Student: The target is a bacterial methylated-DNA--protein-cysteine methyltransferase: MELFRYRQGYLSPLGPMTMASDGERLTGLWFDGQKYYPEAGLPACEAQALPLFDQTRVWLDRYFAGENPGAVPPLRLEGSHFRLAVWRLLQQIPRGEVVTYKAIARQLERERGGGRVSAQAVGGAVGHNPVSIVVPCHRVVGCDGSLTGYAGGVERKAALLRLEGVECRAGAVPEKIV

The starting design is a 74-residue minibinder: QNPFFKDSSPANEGANLMALLRIYKLVYKMKHGRALTPDELRWAKRIAGELTPDAERALLREIRKYERRQRARQ

Here is the predicted structure of the unmutated complex.
Amino acid sequence: MELFRYRQGYLSPLGPMTMASDGERLTGLWFDGQKYYPEAGLPACEAQALPLFDQTRVWLDRYFAGENPGAVPPLRLEGSHFRLAVWRLLQQIPRGEVVTYKAIARQLERERGGGRVSAQAVGGAVGHNPVSIVVPCHRVVGCDGSLTGYAGGVERKAALLRLEGVECRAGAVPEKIV
Amino acid sequence: QNPFFKDSSPANEGANLMALLRIYKLVYKMKHGRALTPDELRWAKRIAGELTPDAERALLREIRKYERRQRARQ
């Protein structure tokens, strides 16, 4: 199935977003105009009755309302083996918690039986996350608590973390919680 | 560059985003049959005046629907 066969808009409180699907699974979710938005554009075909988009809309509505959003919509993520490994770890970060790029790198090293993984390489993979919010790349911060590197911008990342109950000021989380 | 607030200067971006999240939570409560406190309702009416005309109109429409439902329950 074509990865980005269908699209639909979603107007979030943090700005307009676009959802993408292969017809069965969520394959993309981006803030309009964010870094790494698909350069070729998305197809004009809008699915008027696609159950996956209805499910995703309900999940996002609950998420932004501060409610328990329930079961994650079915996902299909495609990328390098390294990117897939990083994105799998992102999906394990609980709401209201943050991890560092370095911590993710160290976990991947453990899983690979050694071999160095750079935090910078992890940052690249995190920034290329194709499904914003649902795959929670906004929960990854620098060792100093910095919020730089989010594809949707620092102000949106701070807002998402604050929605989840994480303290943020001046574009950073306190070092004491990282 | 918040398209929903009259004052969208960069200095207000963070505050405007947090206000939008609060508006969203209150609208969600109204649409799902949950009661707002008097303070929440007053805040929602006041913040509407800081929004663009289209956003203000949309928020006030939801508030009016909510208030009609509350009166019908009494």

Where do they meet?

Tutor: Mostly along the binder's first helix. Its Leu17, Met18, Leu20, Leu21 and Tyr24 cover a patch that includes the target's loop residues Pro13 and Leu14 and helical residues Phe64, Ala65 and Ala159. The site also holds charged target residues, among them Asp61, Glu67 and Glu155. All the structures and binding effects we discuss are computed predictions, not measurements.

Student: How does Y28M alter the way the binder recognises the target?

Tutor: Predicted recognition worsens. Tyr28, on the binder's first helix, rests against target Ala65 and Glu67, whereas methionine reaches only Ala65. A broad ring probably covers this surface better than a flexible chain. The starting design remains the parent sequence, meaning the best so far, on which each mutant is built.

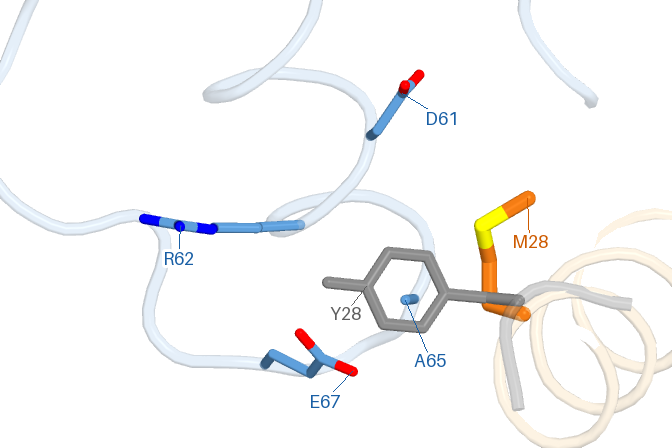
Y28M beside target Ala65 and Glu67, with the old side chain gray, the new one orange and target residues blue. Throughout, dashed lines are the polar contacts of just the one model drawn; the text goes by what most predictions agree on, which may be fewer bonds.

Student: What happens to affinity when Y24V is introduced?

Tutor: Predicted affinity falls. The binder's Tyr24 hydrogen-bonds to target Tyr10 and Asp61 and lies against Pro13, Phe64 and Ala65. The mutant cannot be placed reliably on the target, so I can only infer that valine is too short to fill the ring's space.

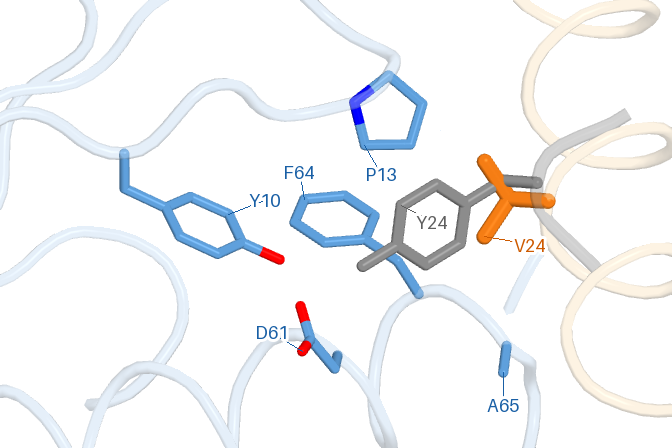
Y24V among target Tyr10, Pro13, Asp61, Phe64 and Ala65.

Student: If we introduce L21Q, should we expect the binder to improve?

Tutor: No, expect a large decline. The binder's Leu21 sits among target Pro13, Leu14, Phe64 and Ala159, all nonpolar. With glutamine, no dependable arrangement emerges. Burying an amide there probably costs its hydrogen bonds to water and offers little in return.

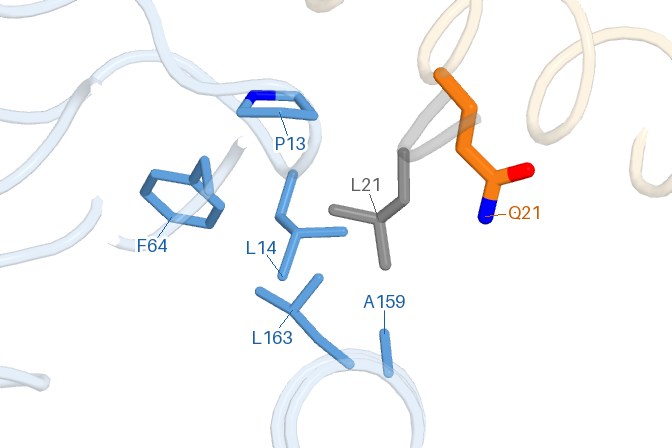
L21Q surrounded by target Pro13, Leu14, Phe64, Ala159 and Leu163.

Student: Does E13D+L21Y hurt binding?

Tutor: Yes, it badly hurts predicted binding. In the parent sequence, Glu13 touches the similarly charged target Glu155, and Leu21 occupies the nonpolar pocket. Aspartate keeps that negative charge, while tyrosine brings bulk and a hydroxyl. I suspect the tyrosine, but the mutant's placement is uncertain and the two effects cannot be separated.

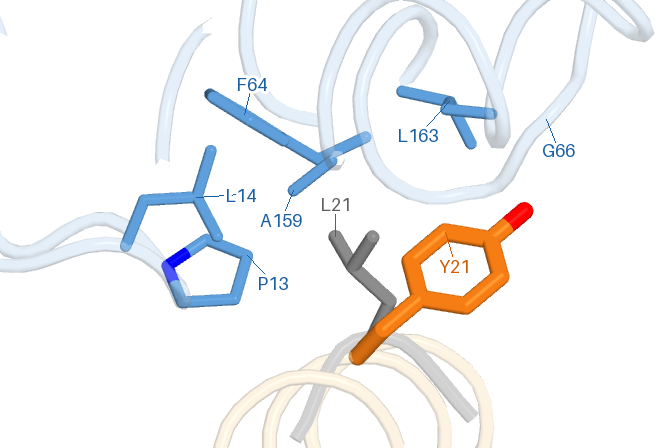
L21Y with target Pro13, Leu14, Phe64, Ala159 and Leu163.

Student: Would E13H be worth keeping for binding purposes?

Tutor: Not especially; predicted binding barely changes. Histidine still leans on target Glu155 and removes the pairing of negative charges. That repulsion seems to cost little, perhaps because water screens it. The parent sequence keeps Glu13.

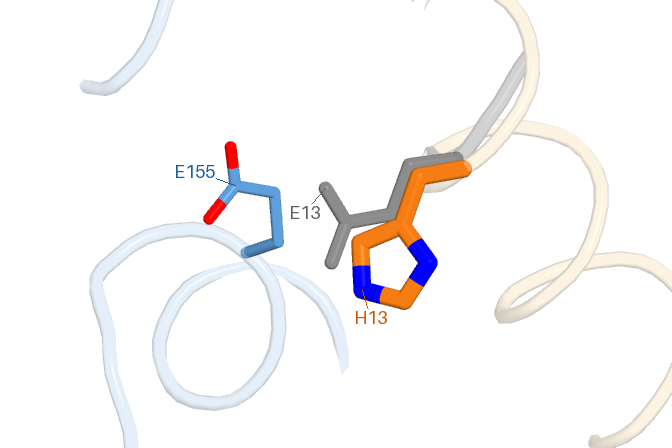
E13H next to target Glu155.

Student: How's binding affected by Y24F+K25R?

Tutor: Positively, and by a large predicted margin. The binder's Phe24 keeps the ring's contacts with target Pro13, Asp61, Phe64 and Ala65, while giving up the hydrogen bonds to Tyr10 and Asp61. Next along the helix, Arg25 touches target Ala65 as lysine does. The hydroxyl's bonds may not repay the cost of taking it out of water, though arginine could also contribute. Both replacements enter the parent sequence.

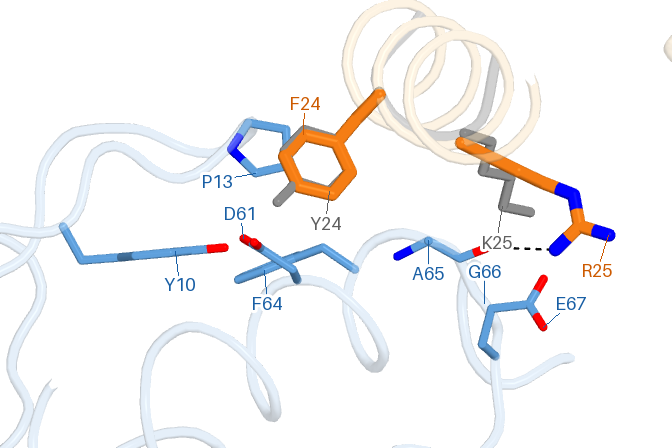
Y24F+K25R with target Tyr10, Pro13, Asp61, Phe64 and Ala65.

Student: How does M18D+L21H alter recognition?

Tutor: Predicted recognition worsens sharply. The binder's Met18 lies against target Ala159 and Arg162, and its Leu21 now reaches target Leu163 as well as the rest of the pocket. The mutant has no trustworthy placement. Aspartate might seem a partner for that arginine, but making both binder positions polar probably sacrifices too much hydrophobic contact.

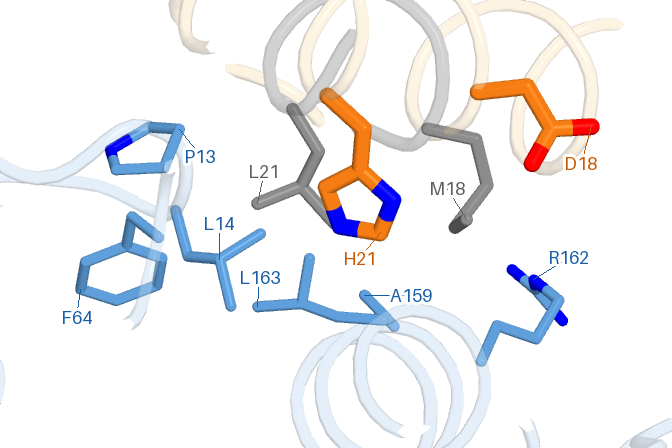
M18D+L21H with target Pro13, Leu14, Phe64, Ala159, Arg162 and Leu163.

Student: What happens to affinity with Y28R?

Tutor: Computed affinity falls steeply. In the current parent sequence, Tyr28 spreads over target Asp61, Arg62, Ala65 and Glu67. Arginine forms a salt bridge with Glu67, but loses the other packing and brings its positive charge near Arg62. The bridge apparently cannot make up for that.

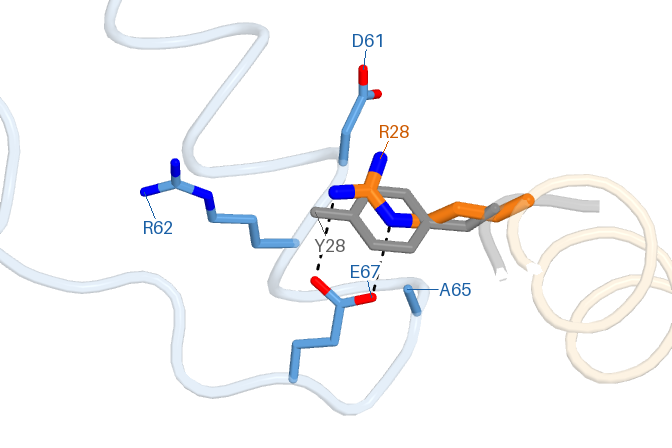
Y28R beside target Asp61, Arg62, Ala65 and Glu67.

Student: Should we expect L20T to improve the binder?

Tutor: No, expect a decline. Leucine and threonine at this first-helix position both touch target Pro13, so the contacts don't explain it. Threonine is polar and branches close to the backbone, which may suit neither the proline ring nor the binder's helix.

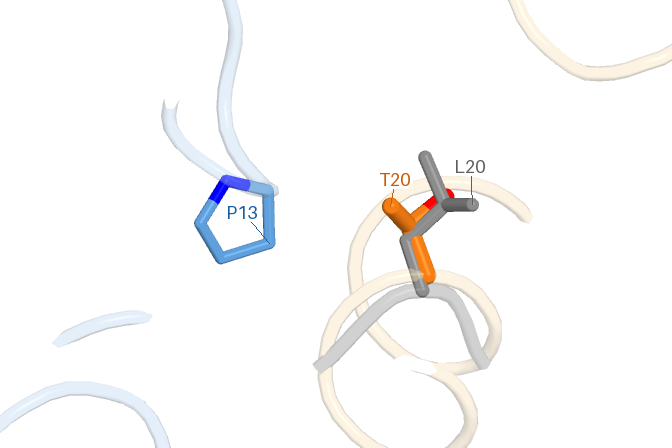
L20T next to target Pro13.

Student: Does L17F+L21F hurt binding?

Tutor: No, predicted binding is essentially unchanged. The binder's Phe17 keeps leucine's contacts with target Leu14, Glu155, Arg156 and Ala159, and its Phe21 keeps those in the pocket. Binder Glu13 also comes close to the like charge of target Glu155. The site seems to accept larger nonpolar side chains without rewarding them, so both leucines stay.

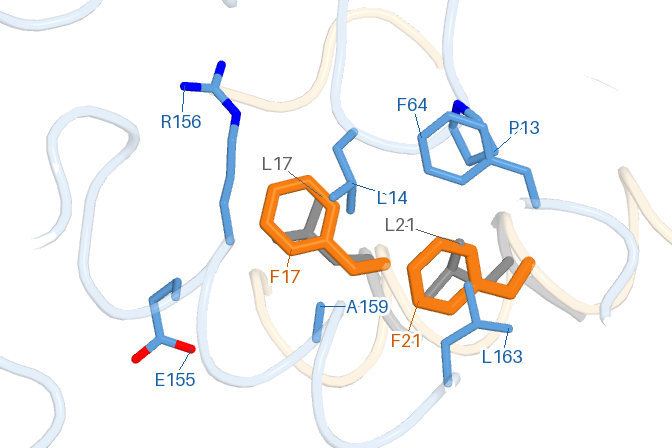
L17F+L21F with target Pro13, Leu14, Phe64, Glu155, Arg156, Ala159 and Leu163.

Student: If F24H+D39E were adopted, would it be worth keeping?

Tutor: Not especially; modelled binding hardly moves. The binder's His24 retains phenylalanine's contacts and adds a hydrogen bond to the backbone of target Asp61. Position 39, on the binder's second helix, makes no lasting target contact with either acid. A flat ring at position 24 may matter more than being strictly nonpolar. The parent sequence stays as it is.

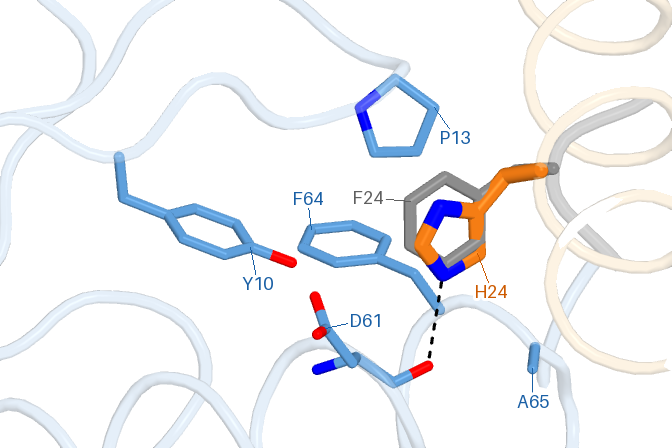
F24H among target Tyr10, Pro13, Asp61, Phe64 and Ala65.

Student: How's binding affected by L20A?

Tutor: Positively, in the predictions. Alanine touches target Pro13 just as leucine and threonine do, so the contacts alone give no reason. It is small, nonpolar and favorable in helices, and may let the binder settle against the target's loop without leucine's bulk or threonine's polar branch. Ala20 joins the parent sequence.

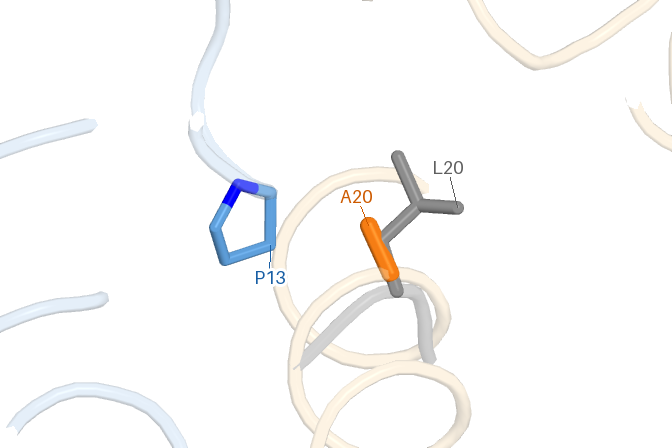
L20A next to target Pro13.

Student: How does G14A+F24Y change the way the binder recognises the target?

Tutor: Recognition is predicted to worsen. Position 14, on the binder's first helix, only grazes target Glu155 as glycine or alanine. Binder Tyr24 keeps the ring's packing and hydrogen-bonds to target Asp61. Elsewhere, binder Leu17 loses target Ala159, binder Tyr28 loses target Asp61, and binder Glu13 nears the negative charge of target Glu155. Accommodating the hydroxyl may shift the helix, although the added methyl at position 14 could do so too.

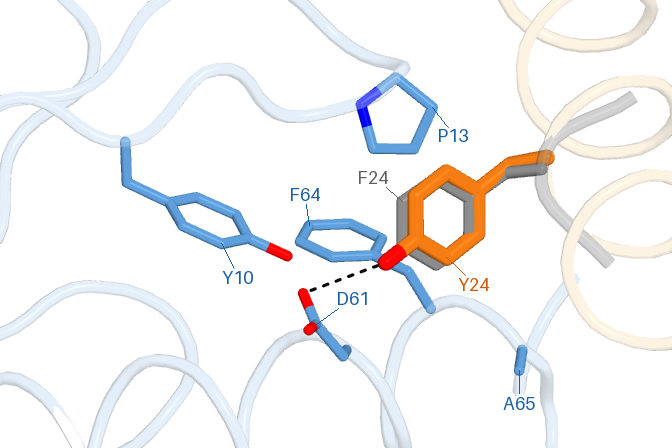
F24Y among target Tyr10, Pro13, Asp61, Phe64 and Ala65.

Student: What happens to affinity when P3Y+F4L is introduced?

Tutor: Predicted affinity holds steady. In the binder's opening loop, Pro3 just brushes target Gly15 and Pro16, while binder Phe4 rests on target Leu11. In the mutant, Tyr3 lies against target Leu11 and Gly15, and binder Leu4 has no consistent partner. One ring seems to stand in for the other, and neither replacement is carried forward.

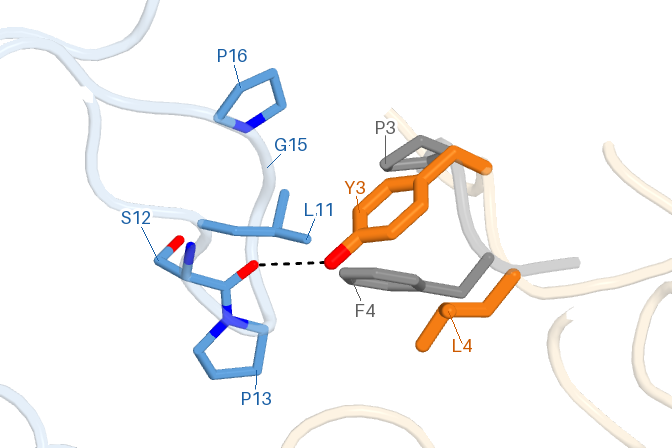
P3Y+F4L beside target Leu11, Gly15 and Pro16.

Student: If we introduce L21Q into the current parent sequence, should we expect improvement?

Tutor: No, expect a large decline here too. Glutamine hydrogen-bonds to the backbone of target Phe64 and touches Phe64 and Leu163, but loses leucine's contacts with Pro13, Leu14 and Ala159. Binder Met18 also comes away from target Ala159. The hydrogen bond looks like poor compensation for a less well filled pocket.

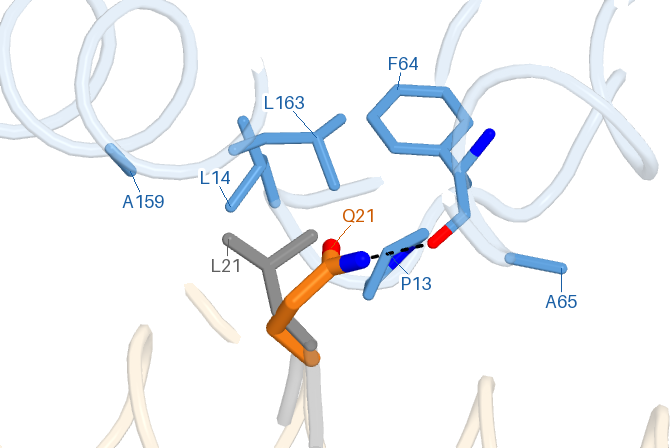
L21Q with target Pro13, Leu14, Phe64, Ala159 and Leu163.

Student: Does R25V+Y28N hurt binding?

Tutor: Yes, predicted binding suffers greatly. The binder's Val25 still touches target Ala65, but its Asn28 keeps only Ala65, losing target Asp61, Arg62 and Glu67. Binder Leu17 also loses target Ala159. Removing the ring is a plausible cause, given the other mutants at position 28, though valine's poor fit in helices may add to it.

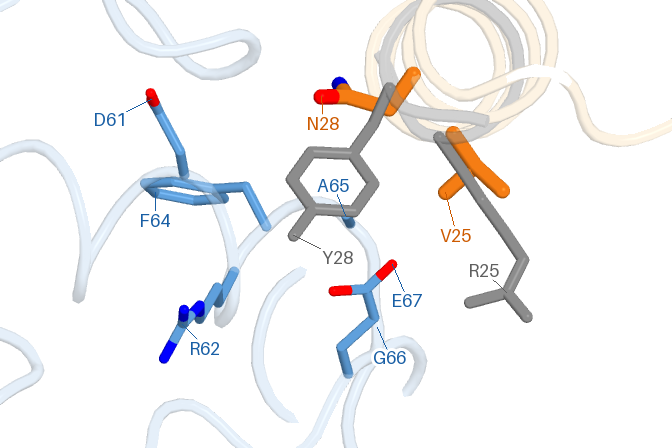
R25V+Y28N beside target Asp61, Arg62, Ala65 and Glu67.

Student: Which design ranks highest overall?

Tutor: The one carrying L20A+Y24F+K25R. Its predicted binding is far better than the starting design's, and its interface is modelled with confidence: QNPFFKDSSPANEGANLMAALRIFRLVYKMKHGRALTPDELRWAKRIAGELTPDAERALLREIRKYERRQRARQ

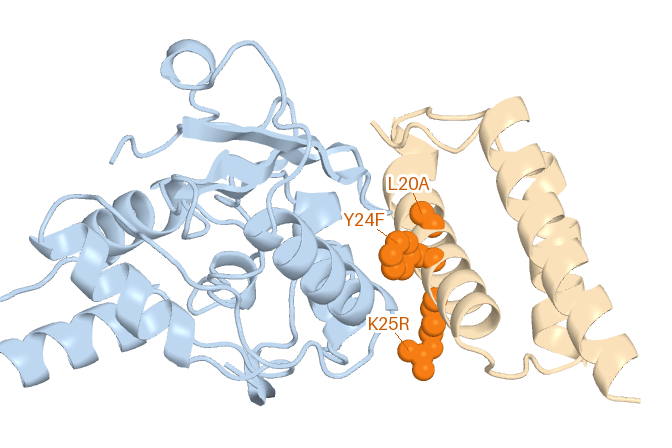
The whole final complex, with the target pale blue, the binder pale orange and the side chains of L20A+Y24F+K25R as orange spheres.

Student: So what does this target want from a binder?

Tutor: The predictions favor a helix that packs closely through binder positions 21, 24 and 28. Position 21 needs a nonpolar side chain for the pocket formed by target Pro13, Leu14, Phe64, Ala159 and Leu163. Leucine serves, and phenylalanine is tolerated alongside L17F. Position 24 prefers a flat ring, with phenylalanine favored in the company of binder Arg25 and histidine apparently comparable. Position 28 does best with tyrosine among the residues tried, and position 20 with alanine, facing target Pro13.

Binder Leu17 and Met18 extend the nonpolar face, and binder Arg34 forms a salt bridge with target Glu67, though no mutant tests its value. The predictions argue against glutamine at 21 and probably other polar residues there, threonine at 20, and losing the ring at 24 or 28. Above all, they disfavor giving up broad packing to gain a hydrogen bond or salt bridge.